Engineer: The target is L-rhamnose mutarotase from Georgenia faecalis, possibly just one domain of it: MAGELTAFMYVLEDGAGEEYDARHAQVWPEIVELMRGAGVEWYRLWRRDALVVGLMSSREPFRTTHDFLATHPVQVAWSGTMAHLFRETTDADGAPLVLREVFDLAHP

The starting design is an 82-residue minibinder: GLSEEDREAFLEMLRGLWERLKREGEFDEELAREFGRIVRLVVKKYLGNKLSKEKIEEIMEADKRLPPEEFKKFVEEIIESQ

How does it sit?

Analyst: Its first two helices lie against a mostly helical patch of the target. From helix 1, Met13 rests on the target's Pro73, Val74 and Ala77, while Arg20 lies against Trp28 and forms a salt bridge with the target's Glu30. From helix 2, Ile38, Leu41, Val42, Lys45 and Tyr46 cover the target surface from Pro73 to Thr81, and Arg37 hydrogen-bonds to the backbone of Gly80. All structures and outcomes here are computed from models of the complex, not measured.

Engineer: What does the first step, Y46F, do?

Analyst: It is expected to give a stronger binder, and becomes the baseline. Both rings sit on the target's Pro73, but phenylalanine lacks the hydroxyl. Aromatic rings suit proline's nonpolar surface, and the hydroxyl may have been partly shielded from water without gaining a partner.

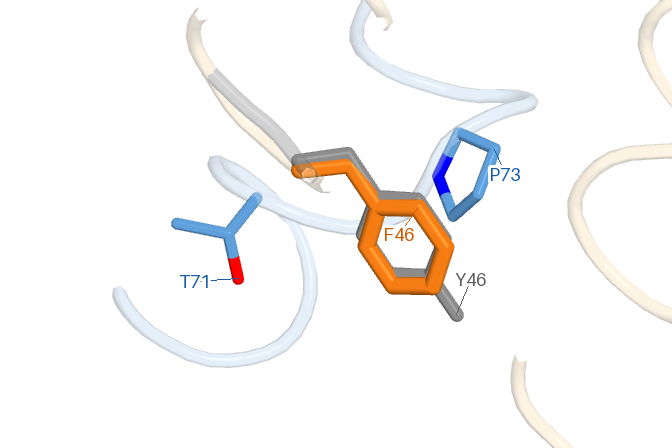
Y46F beside the target's Thr71 and Pro73, with the old side chain gray, the new one orange and target residues blue. Only one of the repeated predictions is pictured each time, with dashes for its possible hydrogen bonds; some don't hold up in repeat predictions, and the text doesn't count them.

Engineer: How about R20L, I38H and V42M together?

Analyst: They score far below the baseline, and no reliable complex emerges. Leucine cannot keep Arg20's salt bridge. Histidine puts a polar ring where Ile38 fits against the target's Ala77, Gly80 and Thr81, and methionine needs more room than Val42 over Pro73, Val76 and Ala77. Any of these could be responsible.

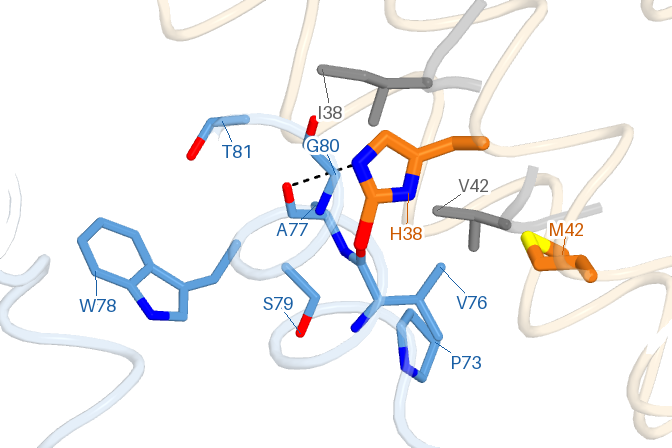
I38H and V42M near the target's Pro73, Val76, Ala77, Gly80 and Thr81.

Engineer: And F46N?

Analyst: That is expected to be a much weaker binder, with no dependable placement on the target. Asparagine is short and polar, so it probably cannot cover the target's Pro73 as the ring does. Phe46 stays.

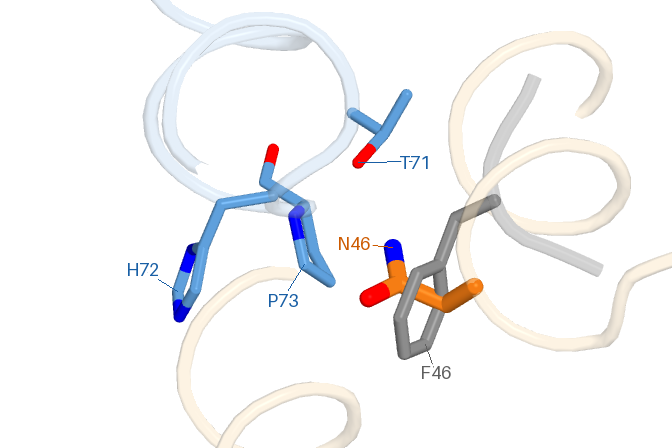
F46N overlaid on the earlier complex, by the target's Thr71, His72 and Pro73.

Engineer: What happens with M13F, R20F and K45L?

Analyst: The variant falls far below the baseline, and its position is uncertain. A rigid ring replaces flexible Met13 over the target's Pro73, Val74 and Ala77, binder position 20 loses the charge that pairs with Glu30, and leucine replaces Lys45 beside Val76. Added hydrophobicity does not help in this combination, though the individual effects are unknown.

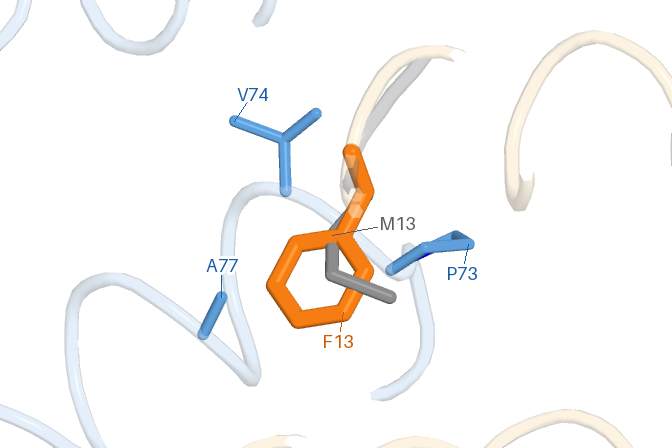
M13F overlaid on the earlier complex, with the target's Pro73, Val74 and Ala77.

Engineer: What about R20L alone?

Analyst: It too scores far below the baseline, with no convincing docking. Arginine can lay its long side chain against the target's Trp28 while its charged tip pairs with Glu30. Leucine has neither the reach nor the charge, which likely explains the loss. This mutation could by itself account for the second step's result.

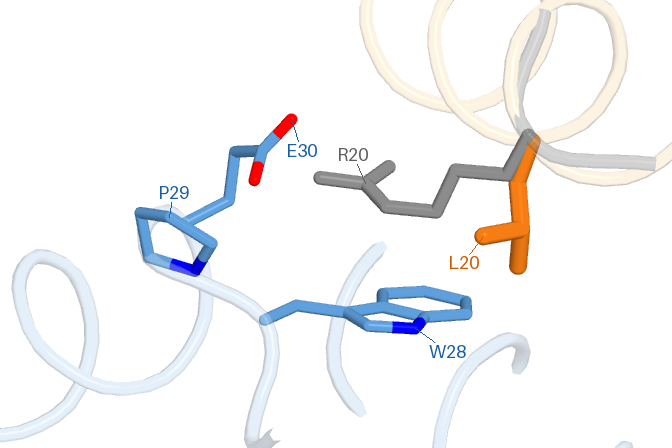
R20L overlaid on the earlier complex, facing the target's Trp28, Pro29 and Glu30.

Engineer: Where do M13F, K45N and F46M land?

Analyst: Far below the baseline. The binder docks differently: position 13 moves from the target's Pro73, Val74 and Ala77 to Gly80 and Thr81, and position 45 moves from Val76 to Trp28. Met46 finds no lasting partner, where Phe46 had Pro73. The original fit seems to be disrupted, but no single mutation can be blamed.

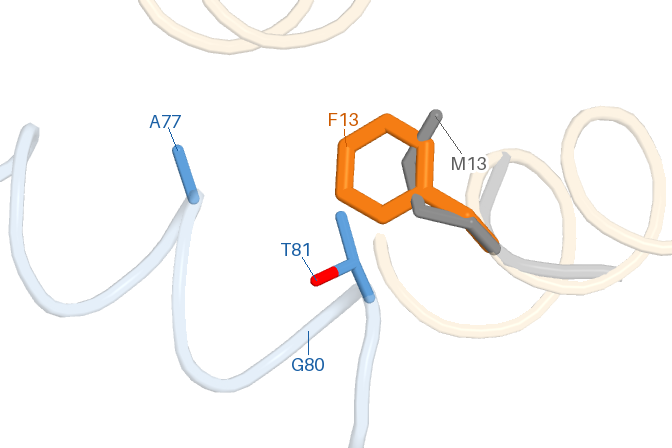
M13F with the old binder overlaid on the new arrangement, near the target's Ala77, Gly80 and Thr81.

Engineer: How do I38A, L41R and F46Y fare?

Analyst: Predicted binding is much weaker, and the model cannot place the binder with confidence. Alanine removes most of Ile38's bulk from the target's Ala77, Gly80 and Thr81, arginine brings a positive charge beside Val76, and tyrosine restores the less favored hydroxyl by Pro73. Lost nonpolar contact is a plausible contributor.

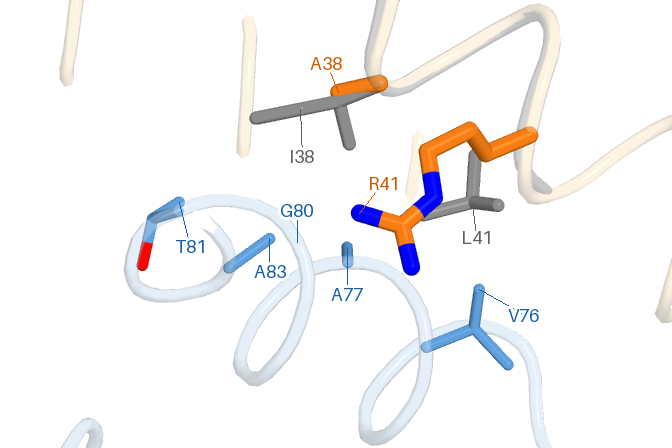
I38A and L41R overlaid on the earlier complex, with the target's Val76, Ala77, Gly80 and Thr81.

Engineer: Suppose the mutations are L41K, F46Y and K72F.

Analyst: That set also scores far below the baseline, without a trustworthy complex. Lysine replaces the leucine on the target's Val76, and the hydroxyl returns by Pro73. The binder's Lys72, in helix 4, has no regular target contact to lose, so any effect there may be indirect.

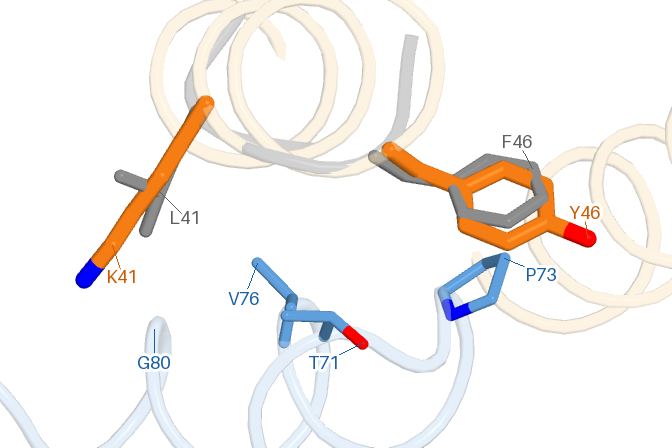
F46Y and L41K near the target's Thr71, Pro73, Val76 and Gly80.

Engineer: And F35Y, L41E and F46Y?

Analyst: A much weaker binder is expected, again with no clear docking. The binder's Phe35, in helix 2, does not consistently touch the target, so a hydroxyl there might affect the binder's own packing. Glutamate brings a negative charge beside the target's Val76, but with Tyr46 also present, this step cannot judge it separately.

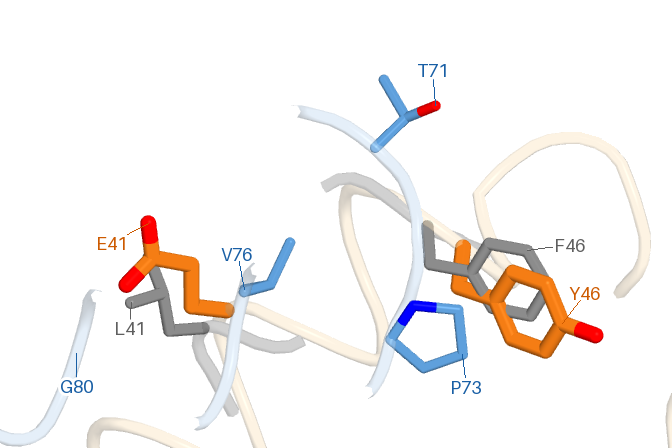
F46Y and L41E beside the target's Thr71, Pro73, Val76 and Gly80.

Engineer: What comes of E30K, R33K, L41E and V42A?

Analyst: This variant scores above the baseline and replaces it, with all four mutations carried forward. The binder's positions 30 and 33, in helix 2, have no persistent target contact before or after. Glu41 still lies on the target's Val76, presumably through its nonpolar stem, so that position can accept a charge. Ala42 keeps Val76 but gives up Pro73 and Ala77, and the binder's Ala9 also leaves Pro73. A smaller side chain might let the helices settle better, but the contacts do not show which mutation helps.

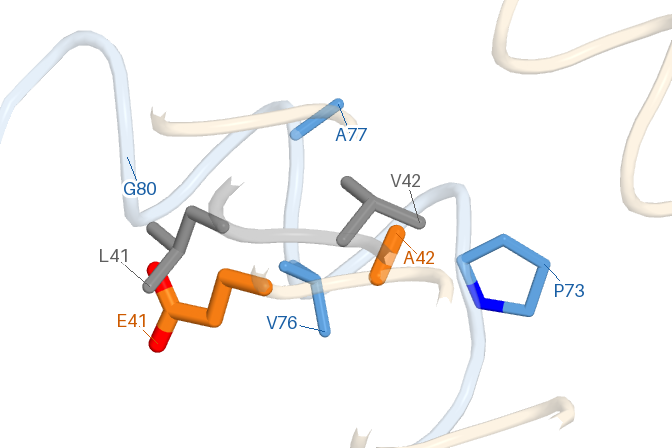
V42A and L41E with the target's Pro73, Val76, Ala77 and Gly80.

Engineer: What about W18Y, R23A and K50R?

Analyst: The result is expected to be a stronger binder, so all three join the baseline. The binder's positions 18 and 23 are in helix 1 and position 50 is in a loop, and none holds a target contact in either form. The contacts do not explain the gain, although a subtle change in the binder's own structure is possible.

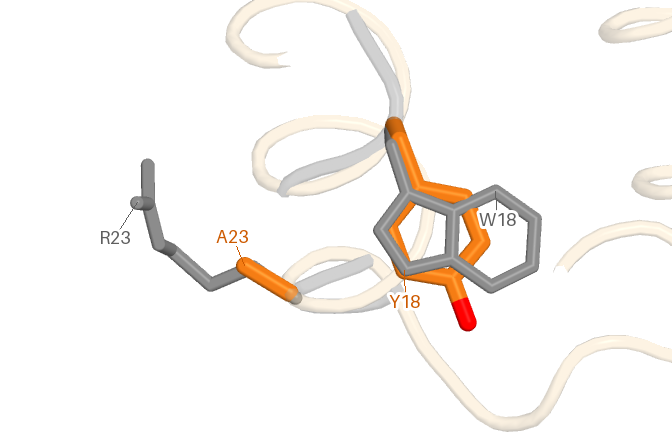
W18Y and R23A, with no target residue close enough to be drawn.

Engineer: How do E57D, M60L and P68A compare?

Analyst: They score about level with the baseline, which stays as it is. The first two lie in the binder's helix 3 and the last in helix 4. None engages the target before or after, consistent with the lack of effect.

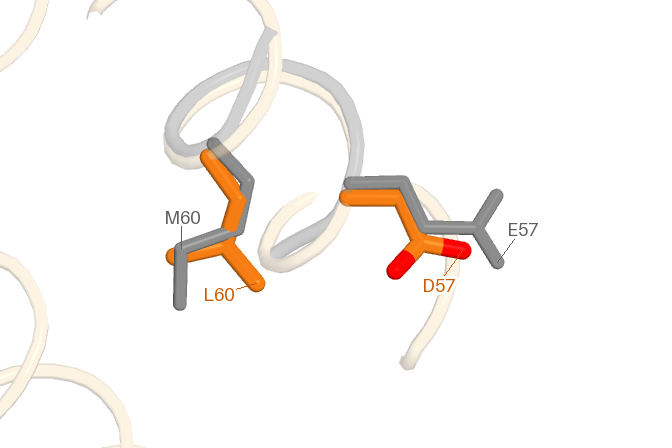
E57D and M60L, with no target residue near enough to appear.

Engineer: What do E12K, K30A and F46Y do?

Analyst: They drop the design far below the baseline. The binder's Glu12, in helix 1, only grazes the target's Glu30 and Val74, whereas Lys12 forms a salt bridge with the target's Glu33. Binder position 30 remains out of contact, and Tyr46 still sits on Pro73. The hydroxyl is a suspect, given the first step, but it is not isolated here. A new salt bridge does not guarantee better predicted binding.

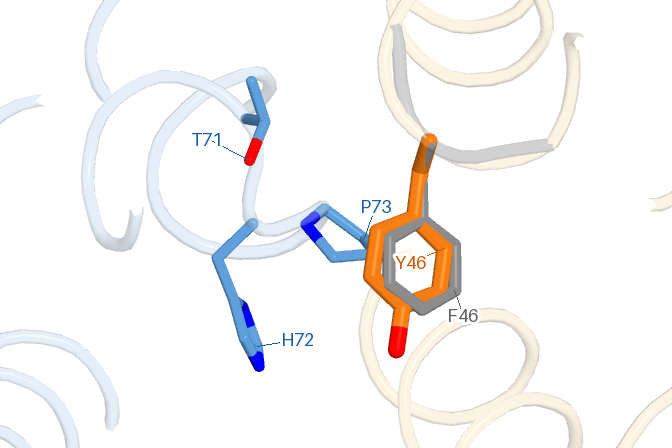
F46Y beside the target's Thr71, His72 and Pro73.

Engineer: And F10G, E12R and A42S?

Analyst: Expected binding is far weaker, and the binder has no well-defined position. In the baseline, Phe10 of helix 1 rests on the target's Pro73. Glycine removes that ring and may also loosen the helix. Arginine reverses the charge at binder position 12, and serine adds a polar group against the target's Val76. Their shares cannot be separated.

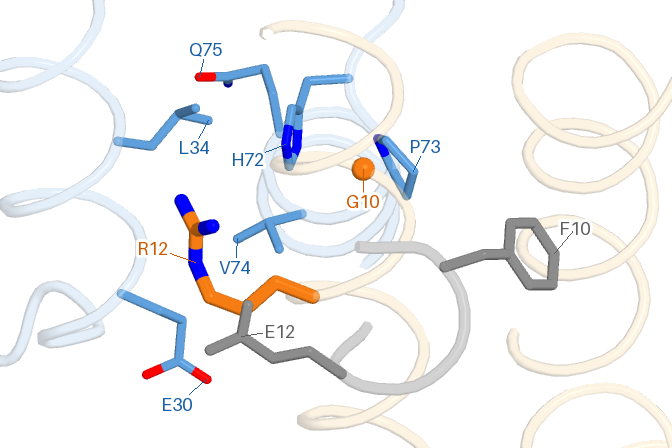
E12R and F10G overlaid on the earlier complex, near the target's Glu30, Pro73 and Val74.

Engineer: What does R37M do on its own?

Analyst: It scores far below the baseline. Arg37 donates a hydrogen bond to the backbone of the target's Gly80, while Met37 keeps no stable contact. Methionine's side chain cannot donate such a bond, so this polar anchor appears important.

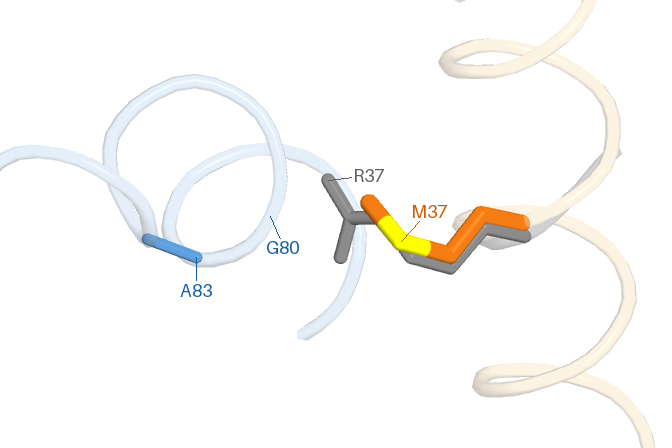
R37M near the target's Gly80 and Ala83.

Engineer: How about R20K, E24D and A42E?

Analyst: That is expected to be a much weaker binder, and no credible complex forms. Lysine keeps the charge for the target's Glu30 but lacks arginine's flat tip, which may suit Trp28. The binder's Glu24, which just brushes the target's Arg23, is shortened, and glutamate puts bulk and charge in Ala42's place against Val76. So lysine is not shown to be at fault by itself.

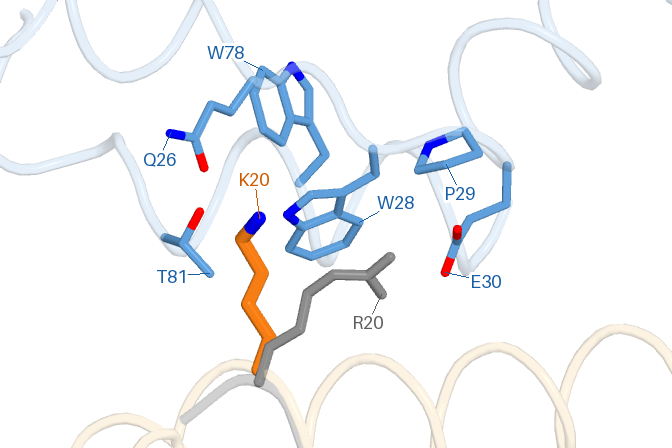
R20K overlaid on the earlier complex, with the target's Trp28, Pro29 and Glu30.

Engineer: Which design is best overall?

Analyst: The baseline from the eleventh step, carrying W18Y, R23A, E30K, R33K, L41E, V42A, Y46F and K50R. It scores far above the start, and its interface is predicted with confidence: GLSEEDREAFLEMLRGLYERLKAEGEFDEKLAKEFGRIVREAVKKFLGNRLSKEKIEEIMEADKRLPPEEFKKFVEEIIESQ

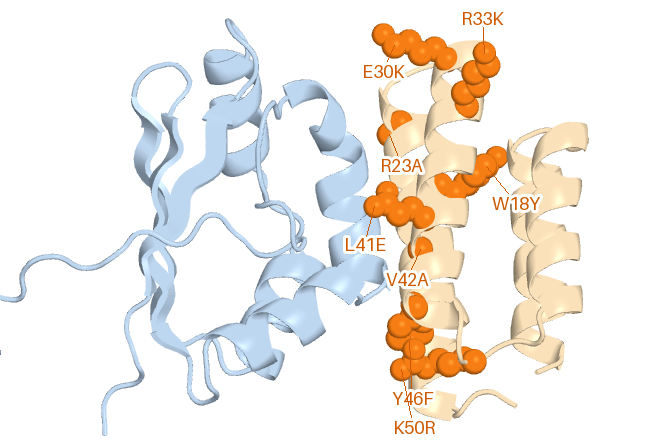
The whole final complex, with the target pale blue, the binder pale orange and side chains that differ from the start as orange spheres.

Engineer: So what does this target want from a binder?

Analyst: The predictions favor nonpolar cover for the target's helix from Pro73 to Thr81, flanked by two arginines. The binder's Phe10, Met13 and Phe46 gather around Pro73, Met13 and Leu17 meet Ala77, and Ile38 spans Ala77, Gly80 and Thr81. Around the target's Val76, they accept a small Ala42 alongside Glu41 and Lys45, whose long side chains can offer nonpolar contact despite their charges.

Single mutations give the firmest guidance. The models prefer phenylalanine at binder position 46 over tyrosine, and strongly over asparagine. They favor Arg20 for the target's Trp28 and Glu30, and Arg37 for the backbone of Gly80, so avoid trading either for a nonpolar residue. More tentatively, since the evidence comes from combined mutations, they disfavor removing Phe10, putting a ring at 13, making 38 small or polar, and making 42 long or polar.